# Fitting a nanobody to a SnoaL-like protein

How does a binder grip a surface that mixes opposite charges with greasy patches? Burying a charge costs it its water, so each needs a suitable partner, while nonpolar groups need a close fit. This site, on a bacterial SnoaL-like domain-containing protein, poses both problems along a helix and its neighbouring strands and loops. Every structure and outcome here is a computed prediction, and none comes from an assay.

The target: MTDAFPLPTRPEDIIPSLVDRFNSGDVRNQMALYAPDAVFVANDGRVITDHEEIASIIGRDIKLGLPLKTNVRHVFVGGDTAQIIVDWSIEGKGPDGKEIRLGGSACDIARRGADGFWRYIIDNNQGTAVRQPA

The starting nanobody: EVQLAESGGGLVEPGGSLRLSCAASGRDFDLYDTGWGRQAPGKQRELVATIYWLGVTKYVDSVKGRFTISRDNAKNTVYLQMNSLKPEDTAVYYCNARYGLISRNYEESWGQGTQVTVSS

Co-folded model of the target and the binder:
């Protein structure tokens, strides 16, 4: 099956795939990179398991219409697990004309499935940042 | 910050129907995930229906097929249509709104609640 966003077969392909999917403007393309048991770590430290809630969060950032840019620092692989250290940013003028500067240094975890494809398991987009509940 | 006001509660016989409304105020309400929770006496509050910003709806099993959540973004209003009501549905019903971004703190708001009583 030919797909505009094929699932990655190598761990170094994960972040490029994420970037292309985010920049497509349709959050469902990005959500397809998530394993069914994947989680998203919110800035207040809450671990979000509801994929529709994750889609809502990411989709709001996509709606800004600004490109996601990344700089992959490391991809560490142990067996079927990858730890990805990546700097990311979303910057520019938003829909209301105001400057937007979003970003972080993520520490994400991906897993190679039985089908040979790599998918996100933990989206920890702020990495080692201290999270303090409000 | 979004503020929420529920209405439409009341006393109804088993098998009856009620429609709850939640009026929201605040900027960008159409970008929130919204829902309804309920709390029976002595129980923990539980979220029973959600309509996400992107239009997907979810329900707990105990209300599937009987409750329908909907929203009207032009009116900043969320609705819960409750049909085939049972005594077990008796609770205070609260409107819920949630908003988050990748790099910013998550925000959750609850309304003051409206009483629904199902009794003969």
């Amino acid at each position: 099956m030919t797909d505009a966003f094929p699932l990655p077969t190598r761990p170094e392909d994960i972040i490029p795939s994420l970037v292309d999917r985010f920049n497509s403007g349709d959050v469902r393309n990005q959500m397809a990179l998530y394993a069914p048991d994947a989680v998203f770590v919110a800035n207040d430290g809450r671990v979000i398991t509801d994929h529709e809630e994750i889609a809502s969060i990411i989709g709001r950032d996509i709606k800004l219409g600004l490109p996601l840019k990344t700089n992959v620092r490391h991809v560490f692989v142990g067996g079927d697990t990858a730890q990805i250290i990546v700097d990311w940013s979303i910057e520019g003028k938003g829909p209301d004309g105001k400057e937007i500067r979003l970003g972080g240094s993520a520490c994400d975890i991906a897993r190679r499935g039985a089908d040979g494809f790599w998918r996100y398991i933990i989206d920890n987009n702020q990495g080692t940042a201290v999270r303090q509940p409000a | 910050e979004v503020q929420l006001a529920e209405s439409g509660g009341g006393l109804v016989e088993p098998g009856g129907s009620l429609r709850l409304s939640c009026a929201a105020s605040g900027r960008d309400f159409d970008l929130y995930d919204t829902g309804w929770g309920r709390q029976a006496p002595g129980k923990q509050r539980e979220l029973v229906a959600t309509i996400y910003w992107l239009g997907v709806t979810k329900y707990v099993d105990s209300v599937k097929g009987r409750f329908t959540i909907s929203r009207d973004n032009a009116k900043n209003t969320v609705y819960l249509q409750m049909n085939s009501l049972k005594p077990e549905d008796t609770a205070v019903y609260y409107c819920n709104a949630r908003y988050g971004l990748i790099s910013r703190n998550y925000e959750e708001s609850w309304g003051q609640g409206t009483q629904v009583t199902v009794s003969s």

Numbering runs sequentially along each chain, without an antibody scheme. Each mutant is made from, and compared with, the best design so far: the incumbent.

Mutant 1. The binder's Tyr52, in CDR2, hydrogen bonds to the target's Asp50 and lies against that residue, Glu52 and Glu53. How does Y52K affect recognition of the target? Prediction: recognition suffers badly. The complex cannot be modelled reliably. Lysine looks a natural partner for an acidic patch, but a flexible chain may be a poor substitute for tyrosine's broad ring.

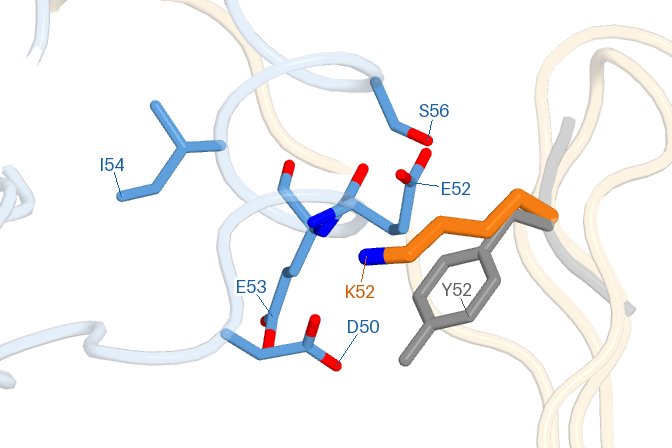
Y52K laid onto the earlier design's pose near Asp50, Glu52 and Glu53, with the old side chain gray, the new one orange and target residues blue. Throughout, dashed lines are the polar contacts of just the one model drawn; only those that persist from model to model count as bonds in the text.

Mutant 2. In CDR1, Asp33 hydrogen bonds to the target's Ser56 and forms a salt bridge with Arg60. What would you expect from D33E? Prediction: much weaker binding. No dependable pose emerges. The charge is unchanged, so the extra methylene probably carries the carboxylate past the spot where it can serve both partners.

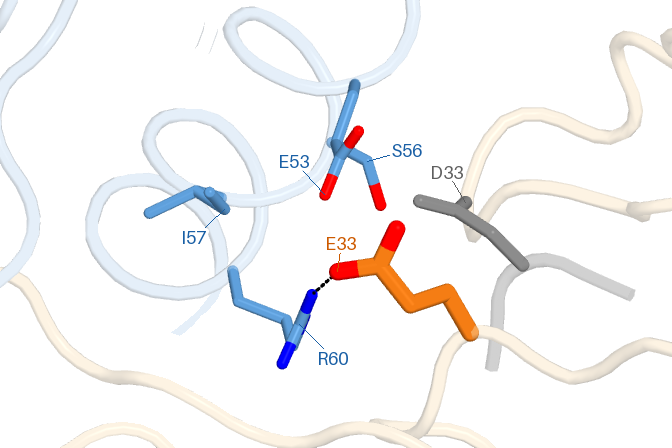
D33E with the target's Glu53, Ser56, Ile57 and Arg60.

Mutant 3. Leu54 of CDR2 rests on Ala55 in the target helix. Does L54F favour binding or disfavour it? Prediction: it disfavours it. Phenylalanine touches target Ala55 and Ser56. The binder's Trp53 gains a hydrogen bond to the Ser56 backbone and its Ile102 reaches target Phe40, while its Tyr52 stops packing against Asp50. With gains alongside that loss, the contacts offer no clear explanation.

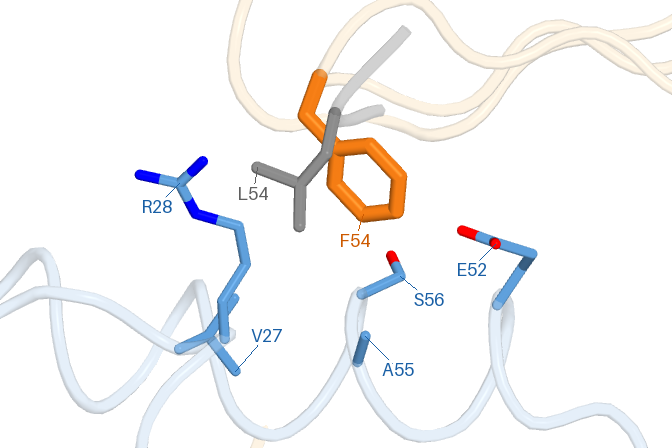
L54F with the target's Glu52, Ala55 and Ser56.

Mutant 4. Tyr52 sits on the target's acidic patch, and Gly100 in CDR3 makes a backbone hydrogen bond to target Arg60. With Y52F and G100L, would the complex be more or less stable? Prediction: far less stable. Its arrangement becomes uncertain. Losing the tyrosine hydroxyl could matter, as could crowding from leucine, and the pair cannot be separated.

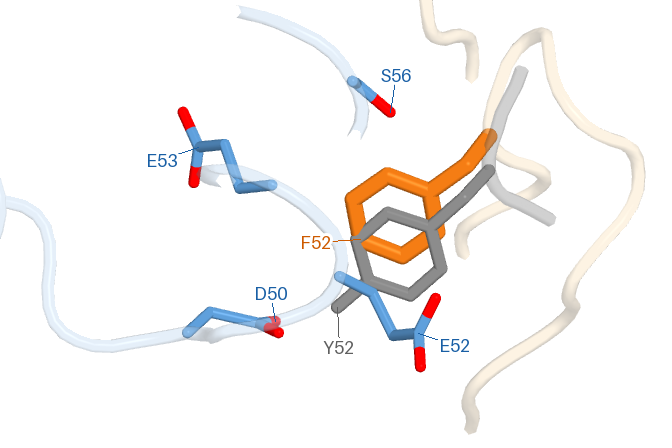
Y52F with the target's Asp50, Glu52, Glu53 and Ser56.

Mutant 5. Arg98 in CDR3 forms a salt bridge with the target's Glu53. What does R98P do to affinity? Prediction: it lowers it sharply. The binder finds no convincing placement. Proline removes the positive charge and constrains the backbone, which may also distort the loop.

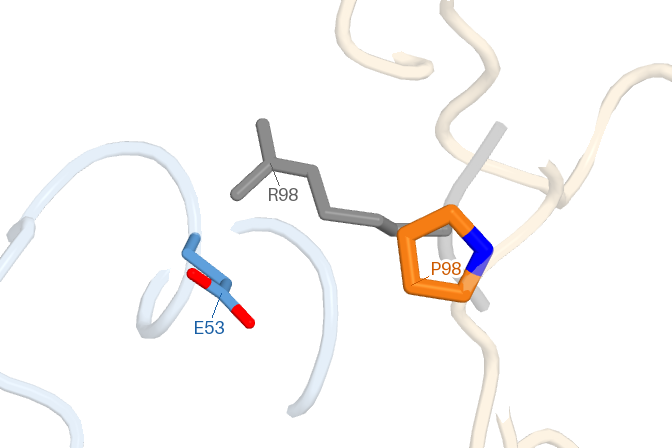
R98P with the target's Glu53.

Mutant 6. Leu101 of CDR3 lies against the target's Arg60 and Asp61. Would L101G be a step backward? Prediction: no, a step forward. Glycine only grazes target Ile57 and Asp61, but the binder's Arg104 now forms a salt bridge with Asp61. Removing a greasy side chain from charged surroundings may give the loop room to settle. L101G joins the incumbent.

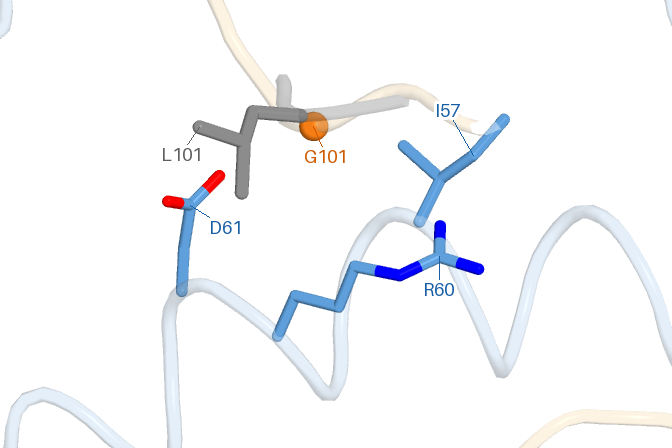
L101G with the target's Ile57, Arg60 and Asp61.

Mutant 7. The binder's Trp53 spreads across target Ser56, Gly59, Arg60 and Lys63, and its Tyr99 also leans on Arg60. How do W53T and Y99W affect recognition? Prediction: it suffers greatly. Threonine only hydrogen bonds to Ser56, Trp99 keeps the Arg60 contact, and the binder's Leu54 leaves target Ala55. Losing the large ring over the helix is a plausible cause, though neither edit is tested alone.

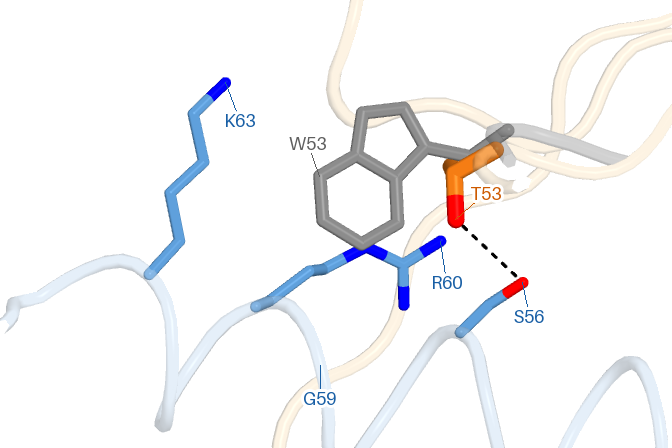
W53T with the target's Ser56, Gly59, Arg60 and Lys63.

Mutant 8. Back to the binder's Tyr52 and its contacts with target Asp50, Glu52 and Glu53. What would you expect from Y52H? Prediction: much weaker binding. No trustworthy structure results. Histidine is aromatic and can hydrogen bond, but it may be too short to cover the same ground.

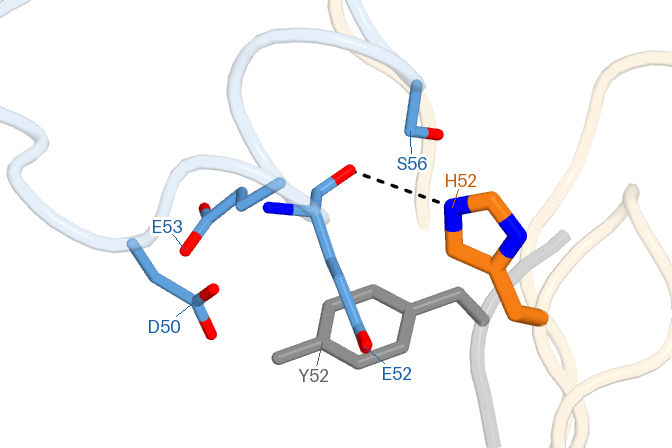
Y52H with the target's Asp50, Glu52, Glu53 and Ser56.

Mutant 9. Asp33 holds the target's Ser56 and Arg60, close to the like charge of Glu53. Tyr106 in CDR3 hydrogen bonds to target Arg46 and Glu53 and packs against both, as well as Ile48. Do D33E and Y106A together favour binding? Prediction: they strongly disfavour it. The pose is unresolved. D33E was already damaging alone, so this says little about alanine at 106.

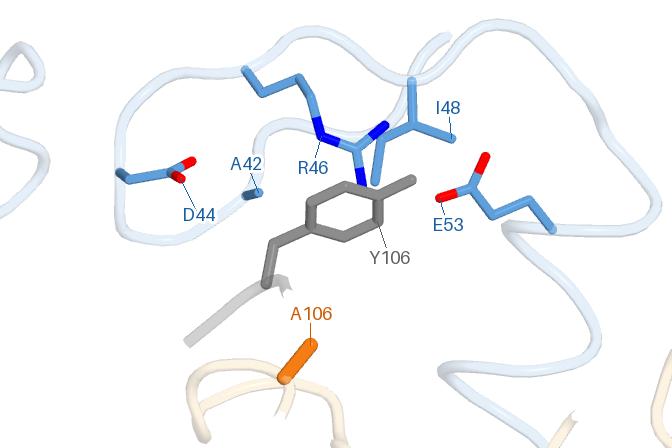
Y106A with the target's Ala42, Arg46, Ile48 and Glu53.

Mutant 10. In CDR2, Tyr52 covers the target's acidic patch and Trp53 covers the helix from Ser56 to Lys63. With Y52M and W53Y, would the complex be more or less stable? Prediction: much less stable. There is no reliable model to inspect. One ring disappears and the other shrinks, and either change could be responsible.

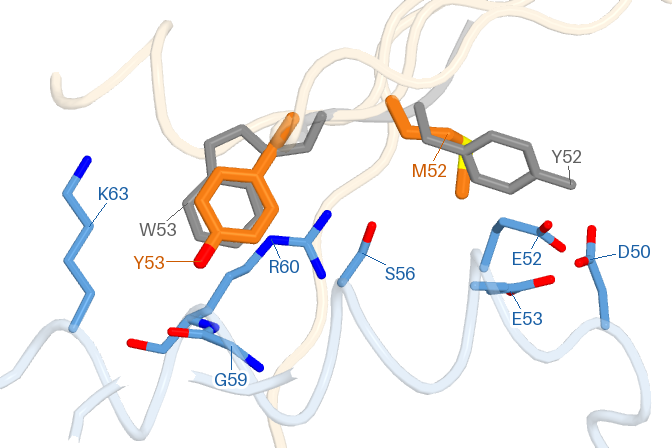
W53Y and Y52M with the target's Asp50, Glu52, Glu53, Ser56, Arg60 and Lys63.

Mutant 11. The incumbent's Tyr52 still meets target Asp50, Glu52 and Glu53. What does Y52D do to affinity? Prediction: it lowers it steeply. The binder has no well-defined position. Aspartate would add repulsion, but since lysine and histidine also fare badly, the shared problem is probably the loss of tyrosine's shape.

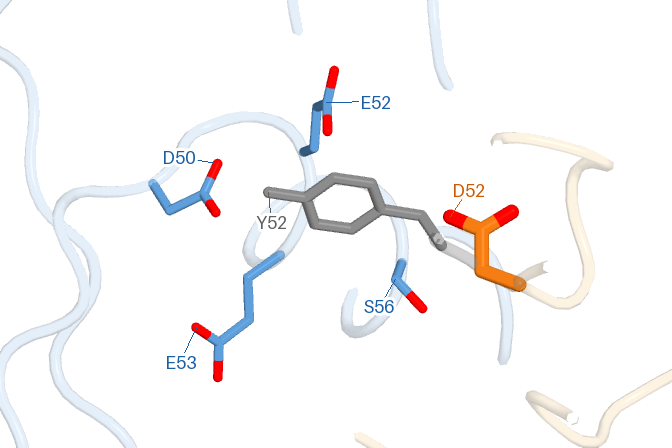
Y52D with the target's Asp50, Glu52, Glu53 and Ser56.

Mutant 12. The ring of the binder's Tyr99 rests against target Arg60. Would Y99A be a step backward? Prediction: yes, binding worsens. Alanine scarcely reaches Arg60. Elsewhere, the binder's Leu54 loses target Ala55, and its Tyr106 loses the hydrogen bond to Glu53. The ring probably supports the arginine and helps steady the surrounding fit.

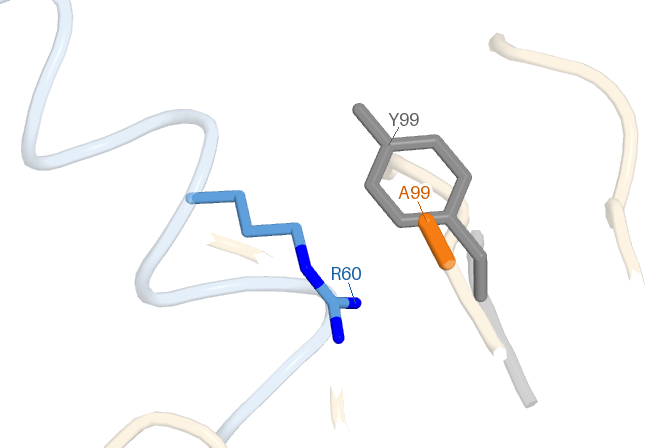
Y99A with the target's Arg60.

Mutant 13. Tyr99 and Gly100 both engage the target's Arg60, through ring and backbone respectively. How do Y99I and G100K affect recognition? Prediction: it suffers severely. No credible pose is found. Isoleucine lacks the flat ring, and lysine would bring positive charge near target Arg46 and Arg60. Either or both could be at fault.

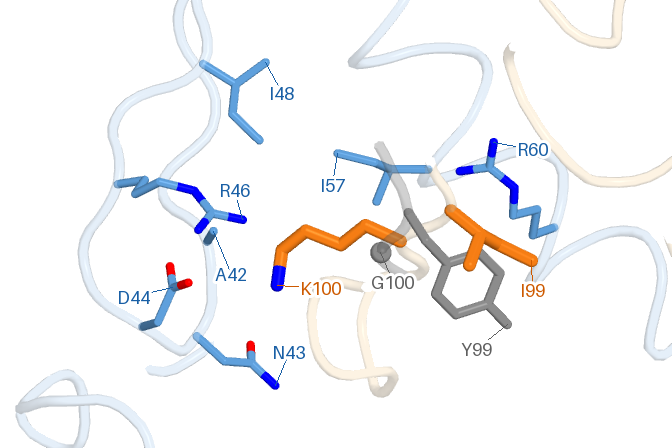
G100K and Y99I with the target's Asp44, Arg46, Ile57 and Arg60.

Mutant 14. Tyr52 keeps its contacts with target Asp50, Glu52 and Glu53 in an incumbent that now carries L101G. What would you expect from Y52K on this background? Prediction: much weaker binding, as before. The placement is again uncertain, suggesting that the CDR3 change does not relieve the need for tyrosine.

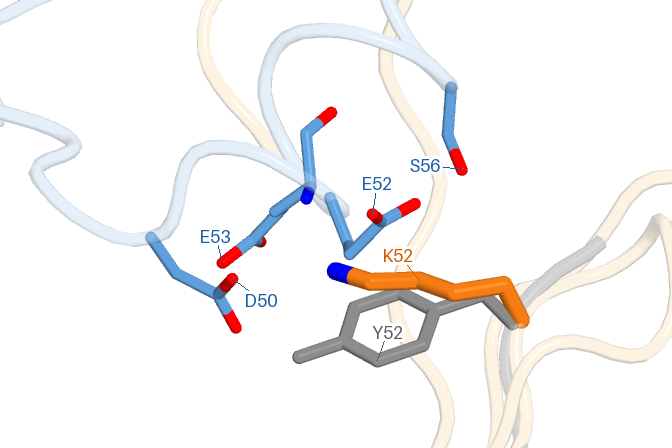
Y52K laid onto the earlier design's pose near the target's Asp50, Glu52, Glu53 and Ser56.

Mutant 15. The binder's Arg98 lies against target Glu53 and pairs with its charge. Does R98S favour binding or disfavour it? Prediction: it disfavours it. Serine just brushes target Arg60, the salt bridge is gone, and the binder's Tyr106 loses its hydrogen bond to Glu53. Both serine and proline remove the charge pair, which likely matters, and proline's larger penalty may reflect backbone strain.

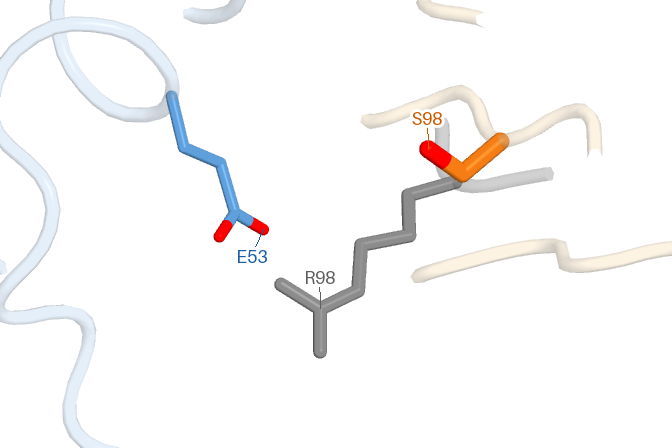
R98S with the target's Glu53.

Mutant 16. The binder's Tyr106 hydrogen bonds to target Arg46 and Glu53 and also touches Ile48. With Y106L, would the complex be more or less stable? Prediction: more stable. Leucine gives up the hydrogen bonds and nestles against target Ala42, Arg46, Ile48 and Ile57, while the binder's Leu31 picks up contact with Lys63. This patch is largely nonpolar, so a compact hydrophobic side chain may suit it better. Y106L is carried forward.

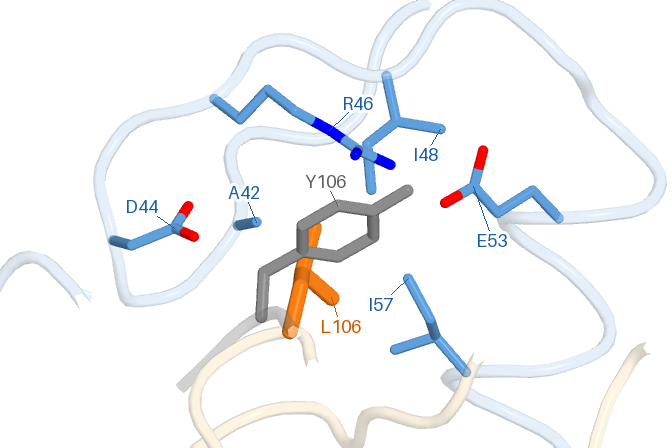
Y106L with the target's Ala42, Arg46, Ile48, Glu53 and Ile57.

Mutant 17. Thr34 in CDR1 has no consistent contact with the target, and Gly100 bonds through its backbone to target Arg60. What do T34M and G100E do to affinity? Prediction: they raise it. Met34 makes no lasting contact either. Glu100 keeps the backbone bond, forms a salt bridge with target Arg46 and rests on Ile57, despite the nearby negative charges of Asp44 and Glu53. The binder's Trp53 gains a hydrogen bond to Ser56, while its Tyr52, Ile102 and Leu106 stop packing against Asp50, Asn125 and Ala42, respectively. The salt bridge is an appealing explanation, but an indirect contribution from Met34 cannot be excluded. Both edits are kept.

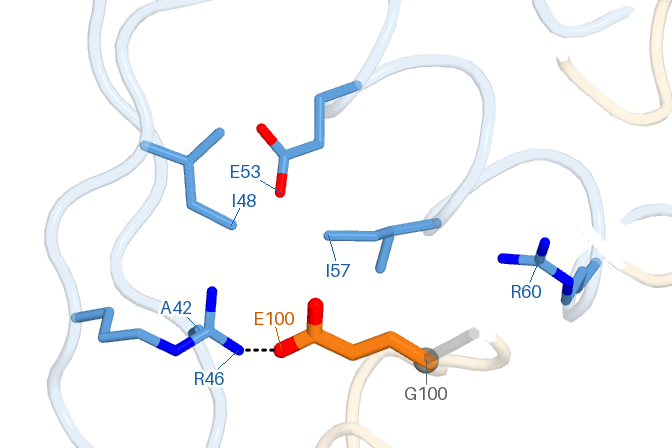
G100E with the target's Arg46, Glu53, Ile57 and Arg60.

The best design overall carries T34M, G100E, L101G and Y106L. It is predicted to bind far better than the start, with a confidently modelled interface.

Its sequence: EVQLAESGGGLVEPGGSLRLSCAASGRDFDLYDMGWGRQAPGKQRELVATIYWLGVTKYVDSVKGRFTISRDNAKNTVYLQMNSLKPEDTAVYYCNARYEGISRNLEESWGQGTQVTVSS

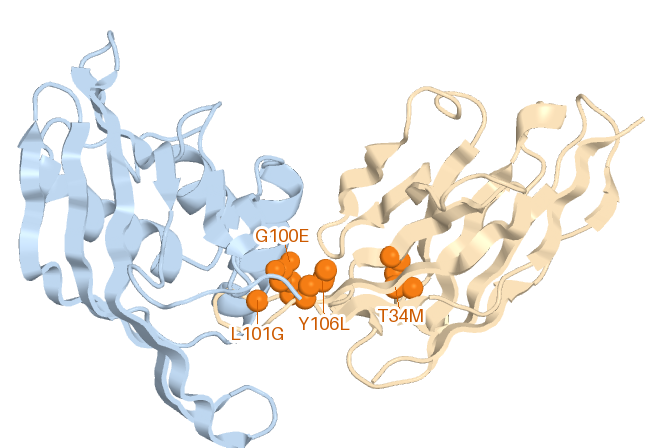
The whole final complex, with the target pale blue, the binder pale orange and side chains that differ from the start shown as orange spheres.

So what does this target want? Along its helix, the predictions favour a short acid at binder position 33 to meet Ser56 and Arg60, and broad rings at 52, 53 and 99. Tyr52 ends up against target Glu52 and Glu53 without its original hydrogen bond to Asp50, so its shape may count most. The evidence for Trp53 comes only from paired edits.

The predictions also favour matched charges, with the binder's Arg98 facing Glu53 and, more tentatively, Glu100 facing Arg46. Glycine is preferred to leucine at 101, and leucine to tyrosine at 106, although Leu106 finally packs only against Arg46. The binder's Lys58 pairs with target Asp50, and its Ile102 lies against Ile58, Asp61 and Trp88, but neither is tested by an edit.

The changes to avoid, by these predictions, are replacing Tyr52, lengthening Asp33, removing the charge at 98, trimming Tyr99 to alanine and enlarging Leu54 to phenylalanine.